Biochemist: The target is bacterial elongation factor Ts, with this sequence: MIKAELVKELRERTGSGIMDCKKALQETKGDLEKAIIYLRERGLAAAAKKAGRATKDGYIDAYIHAGGKLGVLIEVNCETDFVAKTDDYRHLCRELAMQVAAANPLYVERTDVPQERIDTEKSVLETQAKNEGKPDKVVEKIVTGRMEKFYQEICLMEQPYIREPDRIVKDLDQ

The starting minibinder is: MKKYDLYIIKFDFEEGGPVKASILNPREATKNTIARIKDILEEAVEQGKITEKTMDEILEAIKSQ

Structural biologist: All the structures and binding outcomes we discuss are computed predictions, not measurements.

Biochemist: What does I8Y do? The binder's Ile8 sits in its first strand, against the target's Ile74 and Val100.

Structural biologist: The design ranks lower, so Ile8 stays. With tyrosine, the complex cannot be modelled with confidence. Perhaps the ring is too bulky for this hydrophobic spot.

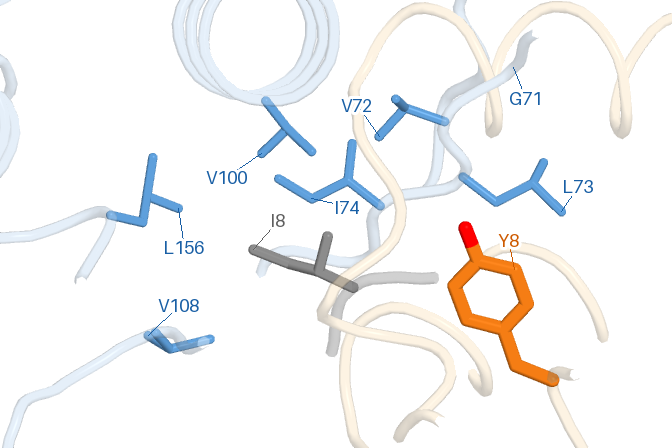
I8Y, overlaid on the earlier pose near Ile74 and Val100, with the old side chain gray, the new one orange and target residues blue. Throughout, dashed lines are the polar contacts of just the one model drawn; only those that persist from model to model count as bonds in the text.

Biochemist: And F13W with L24F? The binder's loop residue Phe13 touches the target's Gly68 and Lys69, while Leu24, in its second strand, lies against target Val100, Pro105, Leu106 and Tyr107.

Structural biologist: The ranking is about the same, and neither is kept. Both new residues retain the old contacts, and Trp13 also reaches the target's Leu70. The extra bulk seems to be accommodated without benefit.

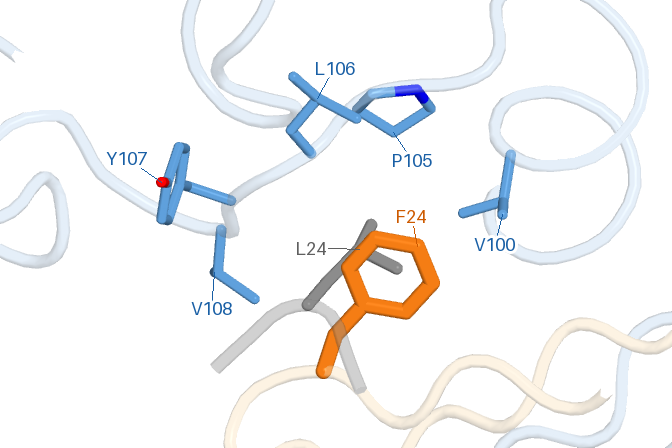
L24F beside the target's Val100, Pro105, Leu106 and Tyr107.

Biochemist: What about L6M with V45I? In the binder, strand residue Leu6 meets the target's Val76 and Leu96, and helix residue Val45 has no lasting target contact.

Structural biologist: This is expected to be a stronger binder and becomes the working design. Met6 keeps Val76 and trades Leu96 for the target's Met157, while Ile45 stays clear of the target. Flexible methionine may fit better, though neither substitution is tested alone.

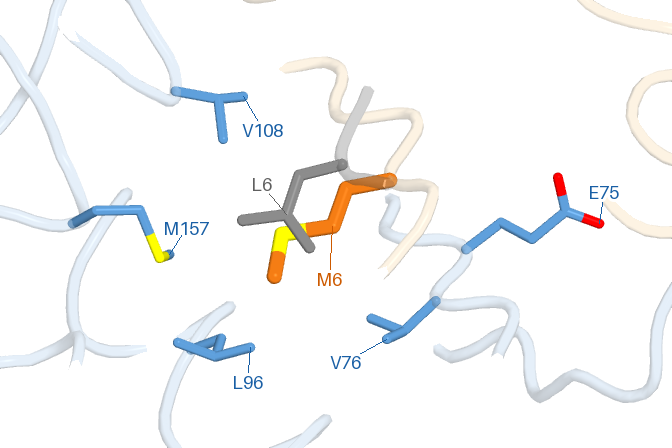
L6M among the target's Val76, Leu96 and Met157.

Biochemist: How does D12W fare? Asp12, in the binder's first strand, only grazes the target's Lys69 and Leu70.

Structural biologist: It ranks higher and is carried forward. Trp12 rests on Leu70, probably covering nonpolar surface that a small, charged aspartate cannot.

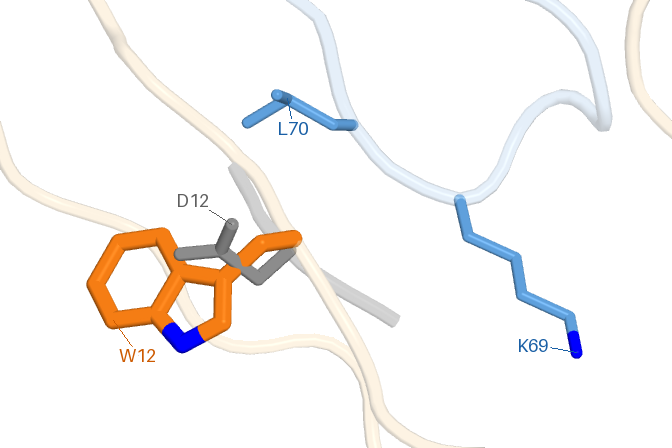
D12W next to the target's Lys69 and Leu70.

Biochemist: And L24K, where the binder's leucine covers target Val100 and Pro105 through Tyr107?

Structural biologist: We expect a weaker binder, so leucine stays. Lys24 forms a backbone hydrogen bond with Leu106 but packs only against Tyr107. A charged side chain is probably a poor cover for this hydrophobic patch.

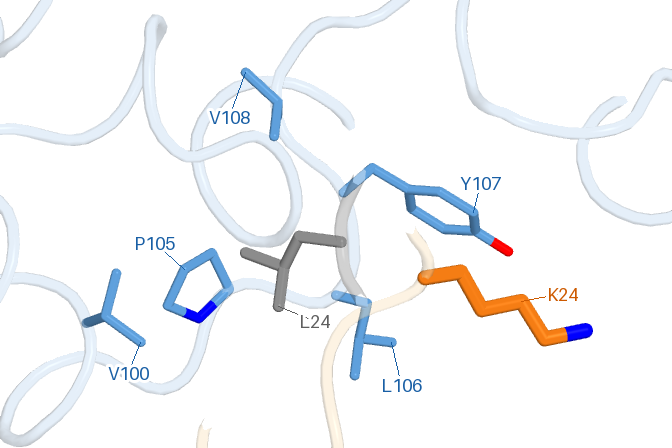
L24K with the target's Val100, Pro105, Leu106 and Tyr107.

Biochemist: What happens with Y4R? The binder's Tyr4, early in the first strand, nestles against target Val76, Cys78, Tyr89 and Leu92 and hydrogen-bonds to Asp173.

Structural biologist: That ranks lower and is dropped. Arg4 holds no steady contact with the target, suggesting that this largely nonpolar site prefers the aromatic ring to a flexible, charged chain.

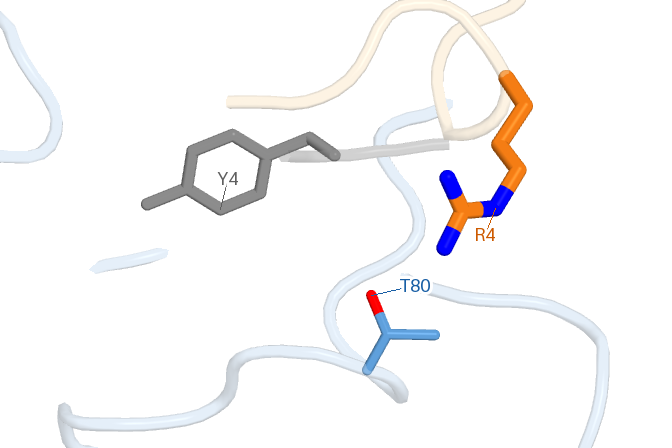
Y4R near the target's Thr80, with the old binder overlaid on the new pose.

Biochemist: What about F13M? The binder's Phe13 touches target Gly68 and Lys69, and shares a backbone hydrogen bond with the latter.

Structural biologist: A stronger binder is expected, and Met13 joins the working design. It keeps both interactions with Lys69 but loses Gly68. The contacts do not explain the gain.

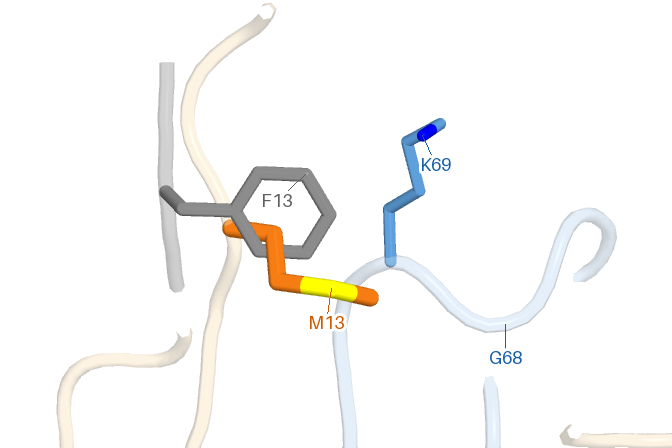
F13M beside the target's Gly68 and Lys69.

Biochemist: And Y7L with K10R, both in the binder's first strand? Tyr7 pairs through its backbone with target Glu75, while Lys10 lies on target Leu70 and Val72 and hydrogen-bonds to Asn104.

Structural biologist: The pair ranks about level and is not adopted. Leu7 preserves the backbone bond, which needs no particular side chain. Arg10 keeps lysine's contacts and adds hydrogen bonds to the backbone of target Val100 and Ala101, but the design also loses binder Glu42's contacts, so effects may cancel.

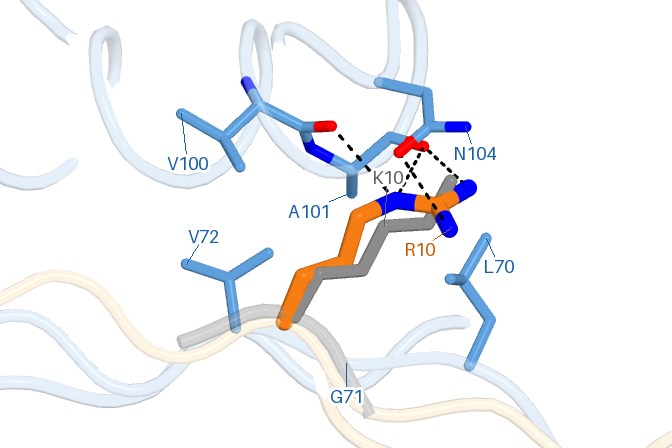
K10R among the target's Leu70, Val72, Val100, Ala101 and Asn104.

Biochemist: What does E42N do? Glu42, on the binder's helix, touches target Gly17, Ile18 and Met19, hydrogen-bonding to the backbone of the last two.

Structural biologist: The ranking hardly moves, and Glu42 stays. Asn42 makes no persistent target contact, so those interactions probably contribute little.

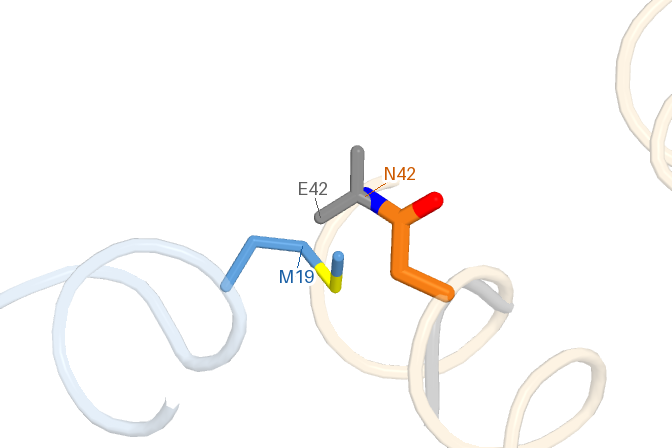
E42N near the target's Met19, with the old binder overlaid on the new pose.

Biochemist: And R36Y? Arg36, on the same helix, leans on the target's Ile60 and forms a salt bridge with its Glu75.

Structural biologist: This ranks much the same and is set aside. Tyr36 loses the salt bridge but lies against Ile60 and the target's Thr55. The added packing may compensate.

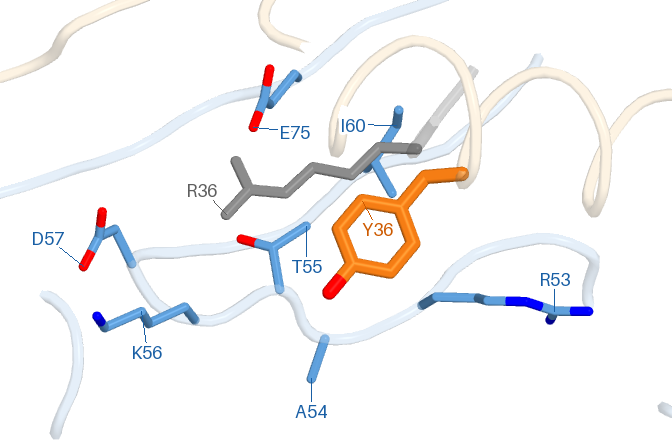
R36Y with the target's Thr55, Ile60 and Glu75.

Biochemist: How about N32A? In the working design, this helix asparagine has no stable contact with the target.

Structural biologist: No real change is expected, so Asn32 remains. Alanine makes no stable contact either, suggesting that this side chain matters little.

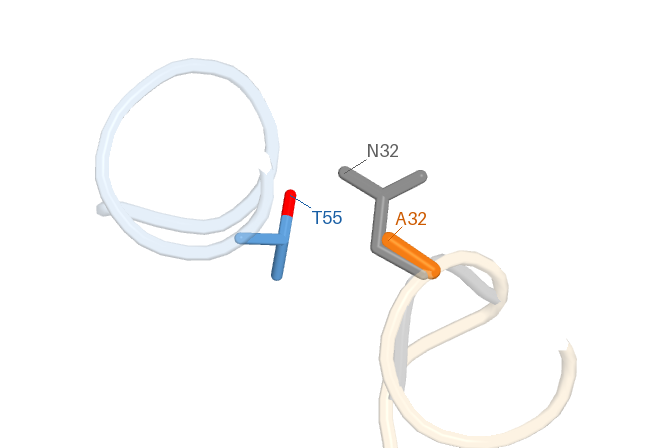
N32A near the target's Thr55, with the old binder overlaid on the new pose.

Biochemist: What about R36K, replacing the binder arginine that meets target Ile60 and Glu75?

Structural biologist: It ranks about equally, and arginine stays. Lys36 keeps both partners and adds a salt bridge and a hydrogen bond with the target's Asp57. Since tyrosine does as well, charge pairing here appears to count for little.

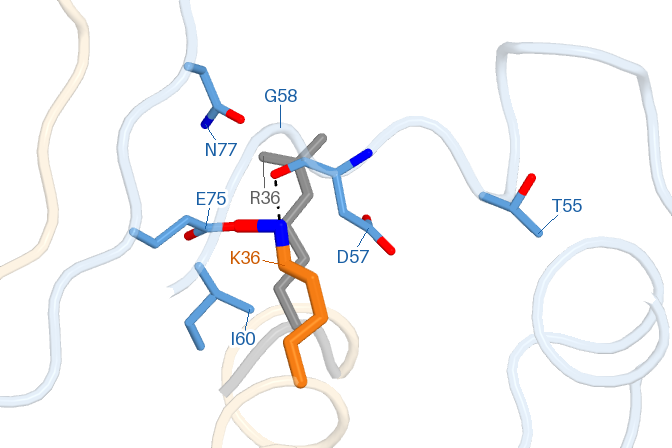
R36K among the target's Asp57, Ile60 and Glu75.

Biochemist: And I9W? Ile9, in the binder's first strand, makes a backbone hydrogen bond with target Leu73.

Structural biologist: This is expected to be a far weaker binder and is discarded. Trp9 keeps the bond and packs against Leu73, but the binder's helix loses contacts, from Thr33 to target Glu75 and from Ile40 to target Ala62. The large ring may push the helix out of place.

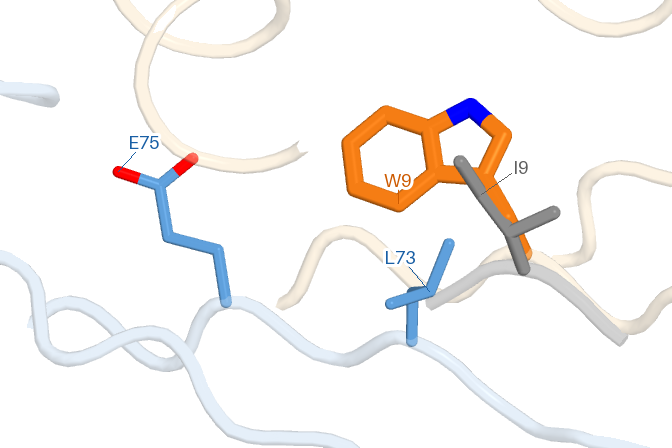
I9W beside the target's Leu73 and Glu75, with the old binder overlaid on the new pose.

Biochemist: What of M6Q with L24F? The binder's Met6 touches target Val76, Leu96 and Met157, and Leu24 covers target Val100 and Pro105 through Tyr107.

Structural biologist: The design ranks far lower, and neither is kept. Gln6 retains only Val76, and Phe24 loses Tyr107. L24F appeared earlier in a pair that made no difference, so polar glutamine in a hydrophobic site is the likelier cause, though it is not isolated.

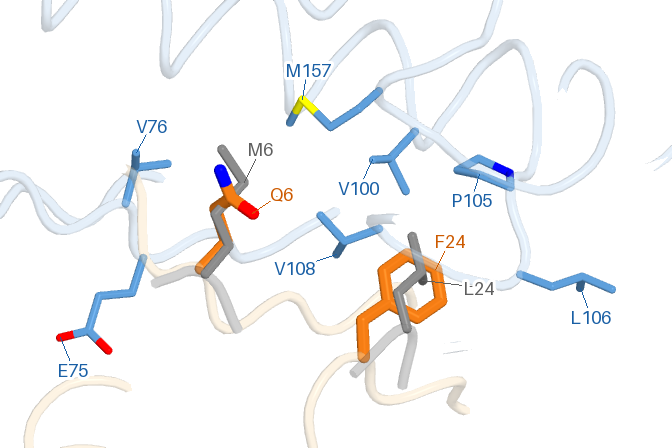
M6Q and L24F with the target's Val76, Met157, Val100, Pro105 and Leu106.

Biochemist: And I9V, at the binder position whose backbone pairs with target Leu73?

Structural biologist: Valine ranks higher and enters the working design. It preserves the backbone bond and packs against Leu73. Tryptophan touches Leu73 too, so the advantage probably lies in valine's small size, perhaps with its liking for strands.

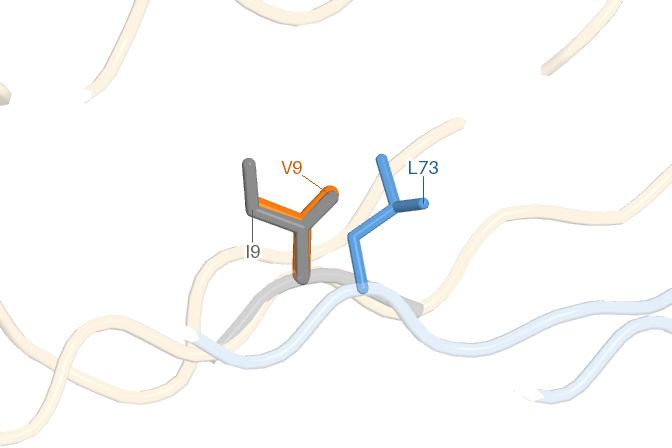
I9V against the target's Leu73.

Biochemist: What about D5K, M13L and P26N together? The binder's strand residue Asp5 hydrogen-bonds to target Asn77. In its loops, Met13 contacts target Lys69 and Pro26 just brushes target Asp112.

Structural biologist: We expect a stronger binder, and all three are carried forward. Lys5 keeps the backbone bond to Asn77 and reaches the target's Glu79, while Leu13 matches methionine's contacts. Asn26 touches target Val108 and hydrogen-bonds to Glu109. Lysine and asparagine may suit these acidic neighbours, but no substitution can be credited individually.

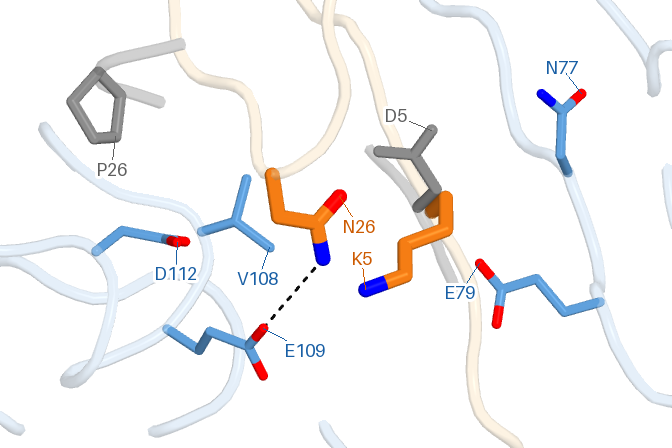
D5K and P26N with the target's Asn77, Glu79, Val108, Glu109 and Asp112.

Biochemist: And M1Y with N26L? The binder's terminal Met1 lies against target Leu92, Met157, Lys170 and Asp173, with a backbone bond to Lys170. Asn26 meets target Val108 and Glu109.

Structural biologist: A much weaker binder is expected, so both are dropped. Tyr1 has no lasting target contact, and Leu26 keeps Val108 but loses the hydrogen bond to Glu109. Detachment of the binder's tip may be the larger cost, though the effects cannot be separated.

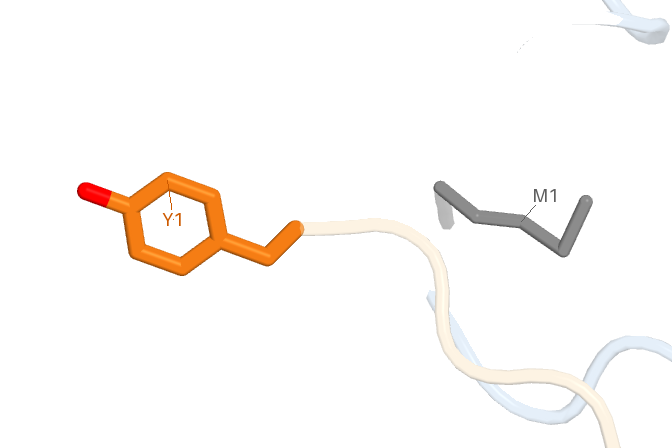
M1Y, with the old binder overlaid on the new pose and no target residue close enough to draw.

Biochemist: What happens with I23V and E42A? Neither Ile23, in the binder's second strand, nor helix residue Glu42 steadily touches the target in the working design.

Structural biologist: The ranking is essentially unchanged, and neither is adopted. The replacements make no steady target contact either, consistent with both positions being peripheral.

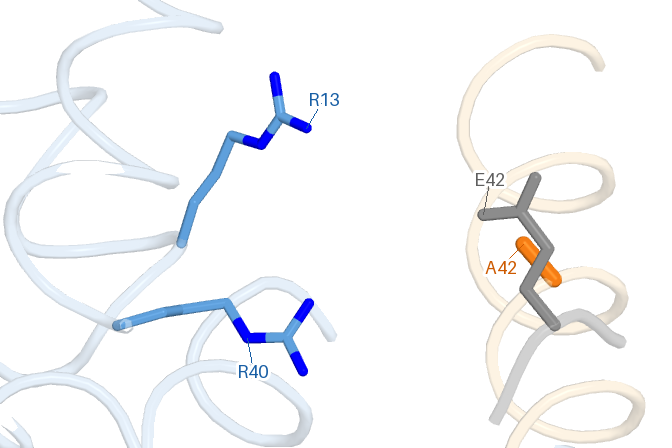
E42A with the target's Arg13 and Arg40.

Biochemist: Which design is best overall?

Structural biologist: The working design, carrying D5K, L6M, I9V, D12W, F13L, P26N and V45I. It ranks far higher than the start, and its interface is predicted with confidence. Its sequence is: MKKYKMYIVKFWLEEGGPVKASILNNREATKNTIARIKDILEEAIEQGKITEKTMDEILEAIKSQ

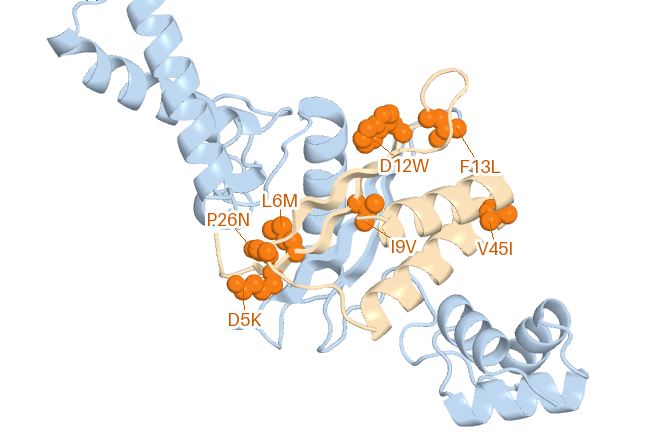
The whole final complex, with the target pale blue, the binder pale orange and side chains that differ from the start as orange spheres.

Biochemist: So what does this target want from a binder?

Structural biologist: The predictions favor a binder strand that pairs, backbone to backbone, along the target's Lys69 to Glu79, with well-fitted nonpolar side chains. That means aromatic Tyr4 against target Tyr89 and Leu92, Met6 against Val76 and Met157, Ile8 against Ile74 and Val100, small Val9 beside Leu73, and Trp12 near Leu70. Binder position 13 does better with methionine than phenylalanine, and leucine appears acceptable. Position 24 favors a hydrophobic residue over the target's Pro105 to Tyr107.

With less certainty, they favor methionine at the binder's tip, and Lys5 and Asn26 beside the target's glutamates. Binder helix positions 32, 36 and 42 tolerate the changes tried, and extra polar contacts alone do not guarantee a gain. The things to avoid are large rings at binder positions 8 and 9, positive charge at 4 and 24, and probably a polar residue at 6.